# Side-chain changes in a minibinder against a Lysobacter DUF4426 protein

The site on this DUF4426 domain-containing protein from Lysobacter poses two chemical problems. Nonpolar side chains need close cover, while neighbouring strands mix acidic and basic groups, so a charge that attracts one may repel the next. All structures and binding outcomes here are computed, not measured.

Target: MKPWPTLGLLLLLVGCRGEPPSPPAAAQVPAPAETRVGDVIVRASTLPTMQLNEAMARSYGVERTEGSVLIVVGLRRESATGEKAIPGTVNATATDLFGRAQTITMHEVESAGYVDHVGVVPVSMPDTLRFRIRAQPQGAALATLEFHRDFFPPR

Starting 65-residue binder: MEEIVPTDDGYWKIITRPGKYKDDDGDIIDVTVVELTDYRKGKKSIQIFIFDRDTNQLVALFHIQ

Modelled complex:
């Protein structure tokens, strides 16, 4: 007798069940940073590279190292029916609390039918980095996105 | 859990919930699902992050149109 429940395929149907306490800080994804210029959206997310599993790290073409952070930037065009990835260039810098700026080398990665702009920045944790993203979508105005993120060493 | 995050001209809703996910090896694992929803276009998910609950590592990221 070997009934195999297929209920695992329904994992995305578990809705909000109230407000459980947040997990310890490492599991919570900060909201992405976003700016809009006309119908263009620039959206950025950060994650310590050690919080990627090995398959995701290979997909992004990054190495998992302690003391580094992944930045992922998407360029999208909004319409009445949704969002669509668009081509462009992305330049990024990160500035630490002492005002020291680093240029982040960005590269394109195709993932699940979308193009992401991906970079890695070293971080001496704990630290706060202020990111400045300059996105030049093809055929649209330059968009600038600034935000900061705190990074803590793993426990 | 639900969180409202303002943007320049709207807001996101972030929904965090437990779930299960079939990994690359075919095993079903416990995960935390973080779903970003853009309420400006009705309740439509735009990104889904899948984290392994035991390791807190990101195992999948989906972009929704």
């Amino acid at each position: 007798m070997k009934p195999w429940p297929t209920l695992g395929l329904l994992l995305l149907l578990v809705g909000c069940r109230g407000e459980p306490p947040s997990p310890p800080a490492a599991a919570q994804v900060p909201a992405p940073a976003e700016t809009r210029v006309g119908d263009v959206i620039v959206r950025a997310s950060t994650l310590p590279t050690m919080q990627l599993n090995e398959a995701m790290a290979r997909s992004y073409g990054v190495e998992r190292t302690e003391g580094s952070v992944l930045i992922v930037v998407g360029l999208r065009r909004e319409s009445a029916t949704g969002e669509k990835a668009i081509p462009g260039t992305v330049n990024a810098t990160a500035t630490d609390l002492f005002g020291r700026a680093q240029t982040i080398t960005m590269h394109e990665v195709e993932s699940a039918g979308y193009v992401d702009h991906v970079g890695v920045v070293p971080v001496s944790m704990p630290d706060t980095l202020r990111f400045r993203i300059r996105a030049q979508p093809q055929g649209a105005a330059l968009a600038t996105l600034e935000f900061h993120r705190d990074f803590f060493p793993p426990r | 859990m639900e969180e409202i995050v303002p943007t320049d001209d709207g807001y996101w809703k972030i929904i965090t919930r437990p779930g299960k996910y079939k990994d690359d090896d075919g095993d079903i694992i416990d995960v935390t699902v973080v779903e970003l929803t853009d309420y400006r276009k009705g309740k439509k998910s735009i990104q889904i992050f899948i984290f392994d609950r035991d390791t807190n590592q990101l195992v999948a990221l989906f972009h929704i149109q």

Each mutant is compared with the working design, the best so far, which is initially the starting binder.

## Lys20Arg and Ile28Met

Binder Lys20 grazes target Leu11, and Ile28 has no stable target contact. With both mutations present, the binder's hold is predicted to stay about the same. The pose shifts, but neither new side chain engages the target steadily, suggesting that both are peripheral. Neither is kept.

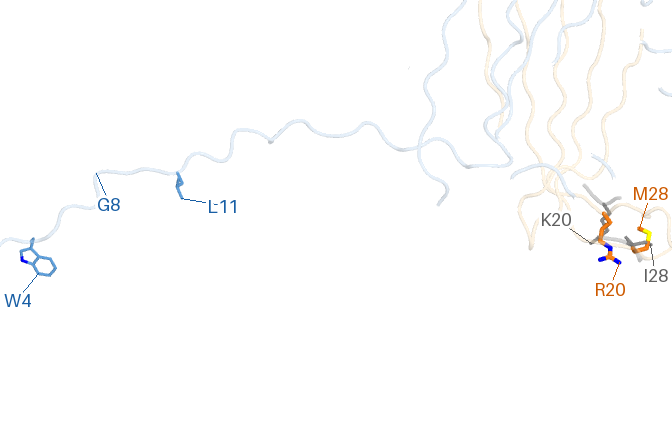
Lys20Arg and Ile28Met with target Trp4, Gly8 and Leu11; old side chains are gray, new ones orange and target residues blue. Dashes in these pictures mark polar contacts in a single prediction; the description keeps to bonds found in a majority of the models.

## Val59Ile

Binder Val59 rests against target Asn53. Essentially no effect on affinity is expected from Val59Ile. Isoleucine meets the same residue in a shifted pose, so its extra carbon apparently adds little beside this polar partner. Valine stays.

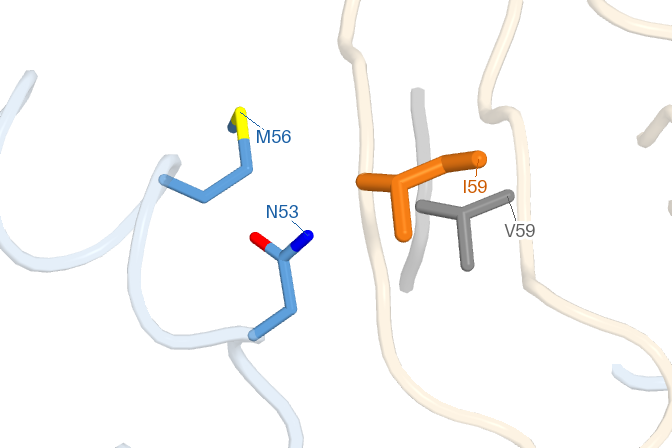
Val59Ile with target Asn53 and Met56.

## Arg40Ile and Leu58Tyr

Binder Arg40 forms a salt bridge with target Glu34, near Arg36. Binder Leu58 nestles against target Leu47, Leu52 and Met56, with backbone hydrogen bonds to Gln51 and Asn53. With these mutations, the modelled complex seems more loosely bound, and both are dropped. No reliable pose emerges; removing the charge, crowding the leucine's site, or both could be responsible.

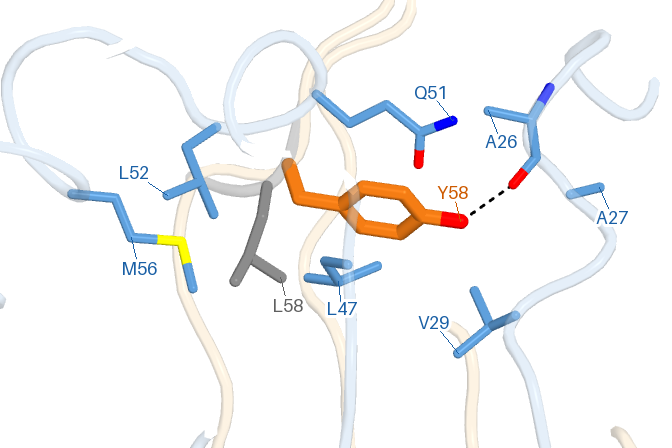
Leu58Tyr with target Val29, Leu47, Gln51, Leu52 and Met56.

## Arg40Asp and Ala60Tyr

Binder Arg40 pairs with target Glu34, while Ala60 brushes target Met56. Against the working design, this mutant is predicted to be a far poorer binder and is discarded. Its placement is uncertain. Aspartate may repel target Glu34 and tyrosine may not fit, but the effects cannot be separated.

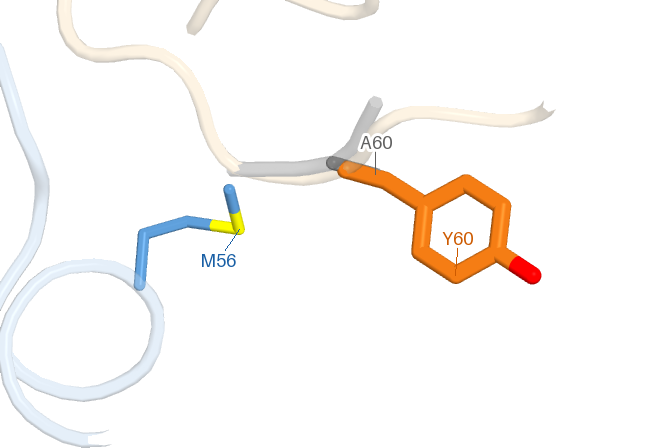
Ala60Tyr, overlaid on the working design's pose, with target Met56.

## Gln65Leu

The binder's terminal Gln65 lies against target Tyr114 and hydrogen-bonds to it. Following Gln65Leu, predicted binding is about as strong as before. In a shifted pose, leucine touches target Tyr114 and Glu83, perhaps offsetting the lost hydrogen bond. Glutamine is retained.

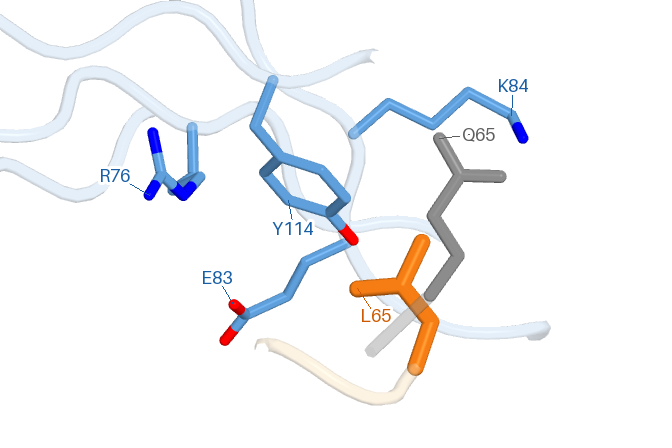
Gln65Leu with target Arg76, Glu83, Lys84 and Tyr114.

## Lys41Gln

Binder Lys41, in a loop, forms a salt bridge with target Glu78. The mutant's computed binding is judged equivalent to the working design's. The pose moves, and glutamine hydrogen-bonds to the same glutamate, so a neutral donor appears sufficient. Lysine stays.

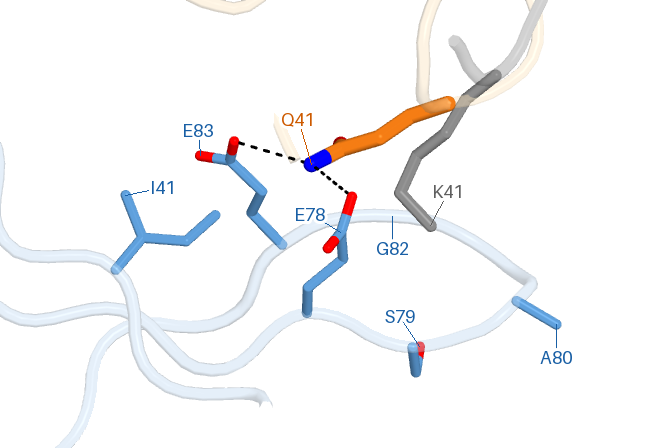
Lys41Gln with target Glu78, Ser79, Ala80 and Glu83.

## Leu36Ala

Binder Leu36 leans on target Pro32. With Leu36Ala present, the binder's grip is expected to hold about steady. Alanine only skims the proline, while the pose shifts and binder Trp12 reaches target Ala31. The leucine's contact seems dispensable, but the mutation is not adopted.

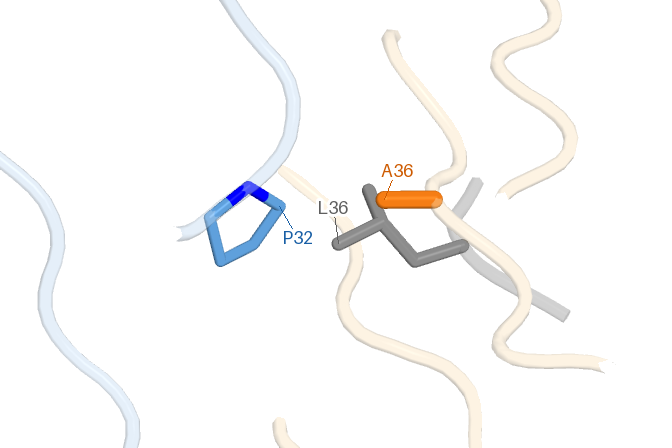
Leu36Ala with target Pro32.

## Leu61Ile and His63Arg

Binder Leu61 lightly touches target Met56 and Tyr60; binder His63 sits against target Tyr114 and hydrogen-bonds to Asp116. The predicted effect on affinity is strongly detrimental, and the pair is rejected. No dependable pose results. Arginine may be too long to reproduce the histidine's contacts, although isoleucine's branching could also matter.

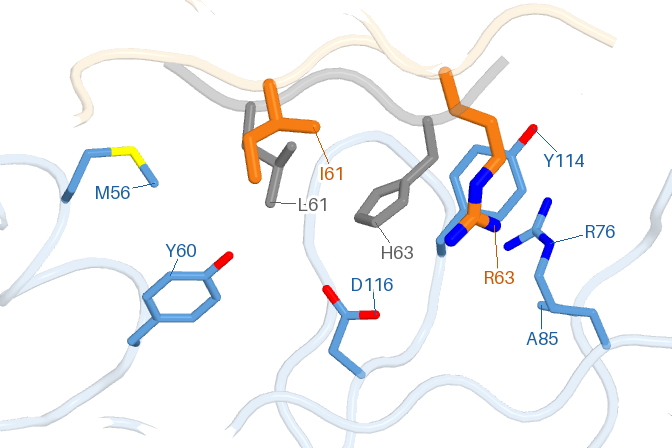
Leu61Ile and His63Arg, overlaid on the working design's pose, with target Met56, Tyr60, Tyr114 and Asp116.

## Arg40Tyr and Lys41Arg

Binder Arg40 and Lys41 pair with target Glu34 and Glu78, respectively. With both mutations, the modelled complex seems much more loosely bound, and neither is kept. The binder cannot be placed with confidence. Position 41 keeps its charge and has already tolerated glutamine, so losing Arg40 is the likelier cause, though this is not isolated.

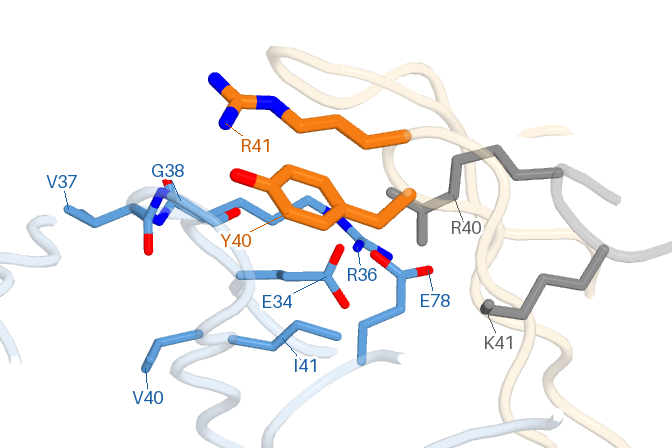
Arg40Tyr and Lys41Arg, overlaid on the working design's pose, with target Glu34, Arg36 and Glu78.

## Lys20Met and Phe51Gly

Binder Lys20 skims target Leu11, whereas Phe51 covers target Val29, Leu47 and Gln51. Against the working design, the mutant is predicted to bind far more poorly and is set aside. It yields no trustworthy pose. Glycine removes a large nonpolar surface and may destabilize the strand, a plausible explanation, although Lys20Met could contribute.

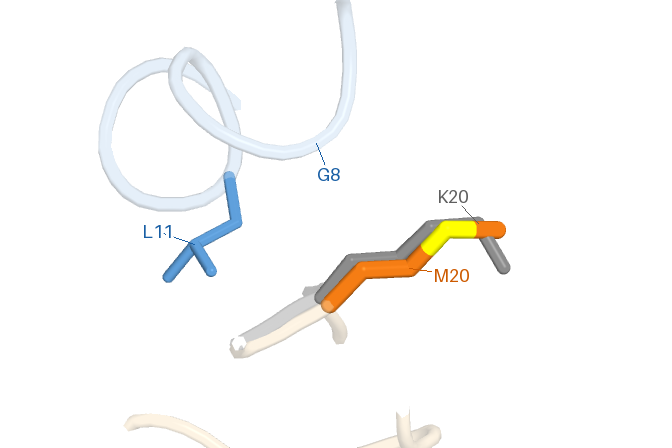
Lys20Met, overlaid on the working design's pose, with target Gly8 and Leu11.

## Phe49Trp

Binder Phe49, on the same strand as Phe51, contacts target Val29. Following Phe49Trp, the binder is predicted to bind more strongly, and this becomes the working design. In an adjusted pose, tryptophan keeps target Val29 and also reaches Ser45 and Leu47. Its larger ring probably covers surface that phenylalanine leaves open.

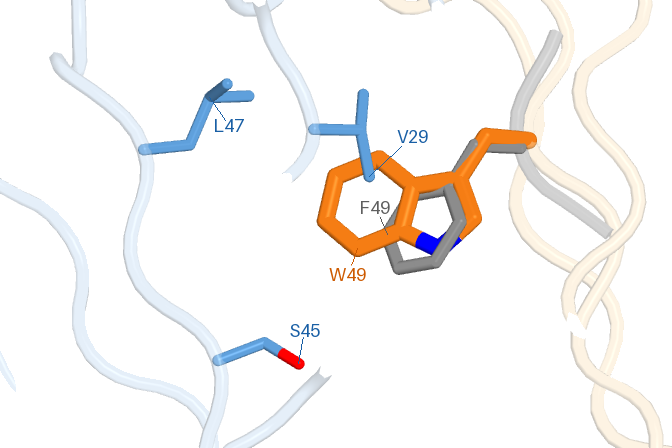
Phe49Trp with target Val29, Ser45 and Leu47.

## Met1Ala and Val59Ala

Binder Met1 has no lasting target contact, and Val59 adjoins target Asn53. The mutant's computed binding is judged better than the working design's, so both mutations are carried forward. Ala1 remains uninvolved, and Ala59 only brushes target Asn53 and Met56. These contacts do not explain the gain, and neither mutation can be credited alone.

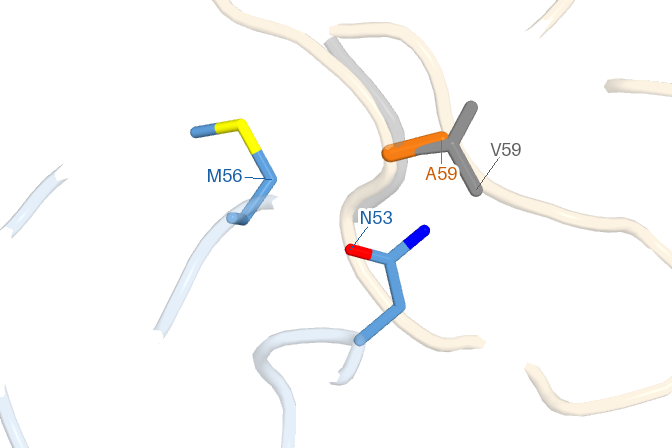
Val59Ala with target Asn53 and Met56.

## Gln47Tyr

Binder Gln47 makes glancing contact with target Pro32, Arg43 and Ser45. With Gln47Tyr present, the binder's hold is predicted to loosen, so glutamine stays. Tyrosine nevertheless sits more fully against target Pro32 and Arg43. The contacts do not account for the loss; a rigid ring may suit this partly polar spot less than a flexible amide.

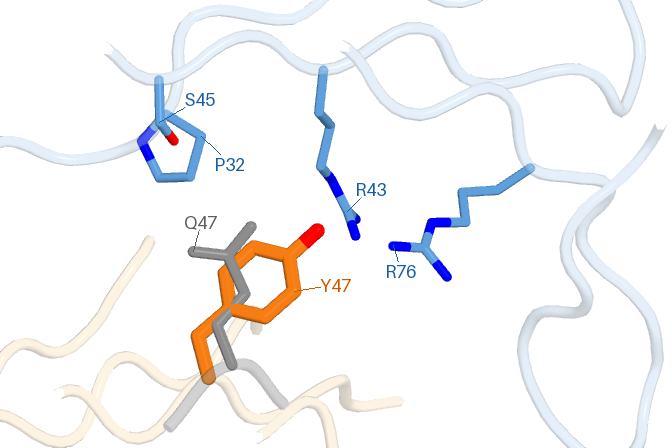
Gln47Tyr with target Pro32, Arg43, Ser45 and Arg76.

## Leu58Gly

Binder Leu58 lies among target Leu47, Leu52 and Met56, its backbone bonded to Gln51 and Asn53. The expected effect of Leu58Gly on affinity is severely detrimental, and leucine is retained. No credible pose remains. This single mutation shows the position's importance in the model: glycine presumably empties the nonpolar site and loosens the hydrogen-bonded backbone.

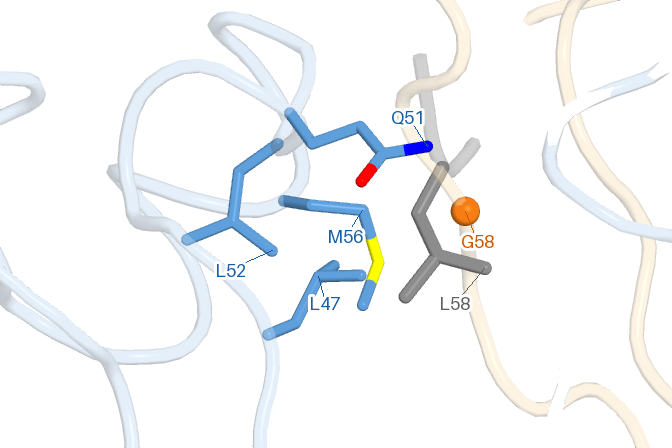
Leu58Gly, overlaid on the working design's pose, with target Leu47, Gln51, Leu52 and Met56.

## Asp38Lys and Ile64Arg

In the working design, binder Asp38 forms salt bridges with target Arg36 and Arg43 but lies near Glu34. Binder Ile64 has no stable target contact. With both mutations, the modelled complex seems far more tightly bound and becomes the working design.

Lys38 now pairs with target Glu34, despite the nearby Arg36. Binder Arg40 switches from target Glu34 to Glu78, binder Asp9 pairs with target Arg36, and binder Gln65 reaches target Gly82. This rearranged charge network may explain the gain. Arg64 makes no steady contact, but an indirect contribution cannot be excluded.

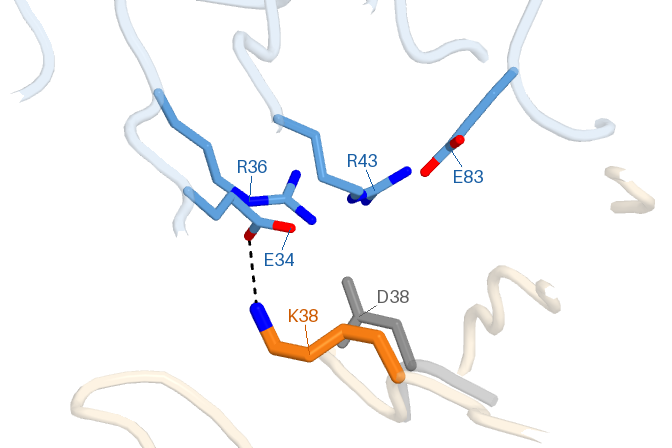
Asp38Lys with target Glu34, Arg36, Arg43 and Glu83.

## Lys38Arg and Asn56Lys

Binder Lys38 pairs with target Glu34, and Asn56 has a backbone hydrogen bond with target Gln51. Against the working design, predicted binding is essentially unchanged, and neither mutation is adopted. Arg38 preserves the salt bridge but lies near target Arg43 as well as Arg36, while Lys56 only grazes target Gln51. Either basic residue appears workable at position 38.

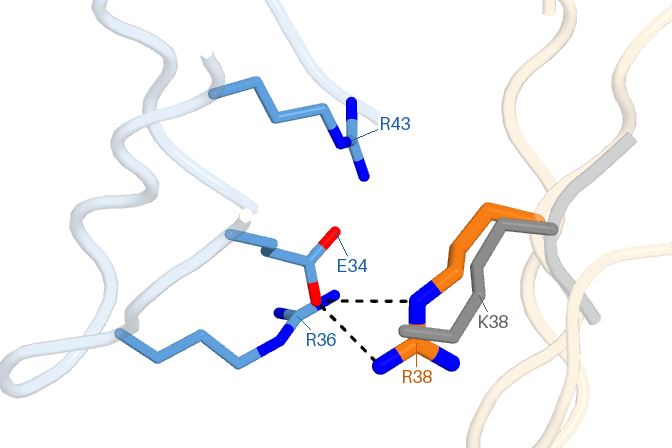
Lys38Arg with target Glu34, Arg36 and Arg43.

## Ala60Gly

Binder Ala60 is in slight contact with target Met56. Following Ala60Gly, the binder is expected to bind about as strongly as before. Glycine keeps that slight contact, suggesting that the methyl group contributes little. Alanine stays.

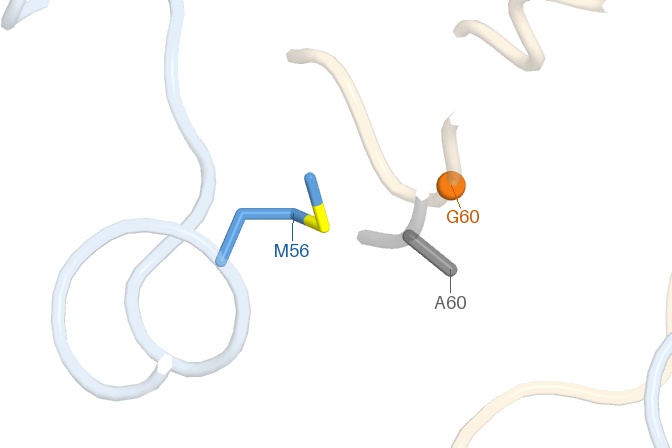
Ala60Gly with target Met56.

## The resulting design

The best design carries Met1Ala, Asp38Lys, Phe49Trp, Val59Ala and Ile64Arg. It is predicted to bind far better than the starting binder, with a confidently modelled interface.

Final binder: AEEIVPTDDGYWKIITRPGKYKDDDGDIIDVTVVELTKYRKGKKSIQIWIFDRDTNQLAALFHRQ

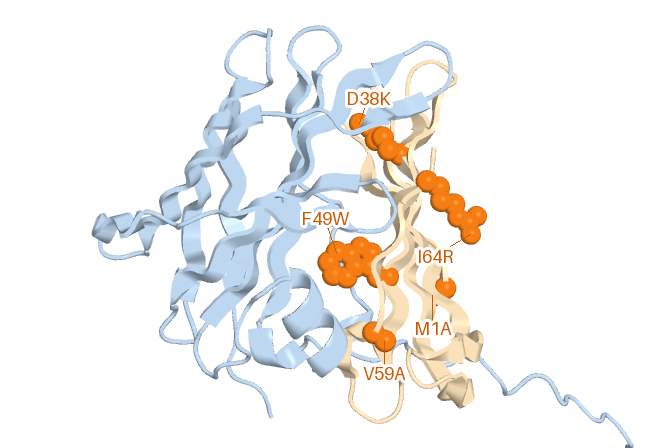
The final complex, with the target pale blue, the binder pale orange and side chains that differ from the start as orange spheres.

## What the predictions favor

The predictions favor substantial nonpolar side chains over the target's Val29, Leu47, Leu52 and Met56. Binder Leu58, whose backbone also bonds to target Gln51 and Asn53, and tryptophan at position 49 have the clearest support, since single mutations test both. Phe51 and His63, the latter against target Tyr114, also seem worth keeping, on evidence from double mutants.

On the charged face, they favor lysine or arginine at binder position 38, facing target Glu34, although this is tested only alongside Arg64. Arg40 seems best retained: every mutant lacking it is predicted to bind worse, though each carries a second mutation. Small residues suffice at binder positions 36, 59 and 60, and positions 41 and 65 tolerate the alternatives tested singly.

The models disfavor glycine at binder position 58 and tyrosine at 47. Less certainly, they also argue against glycine at 51, tyrosine at 58 or 60, and arginine at 63.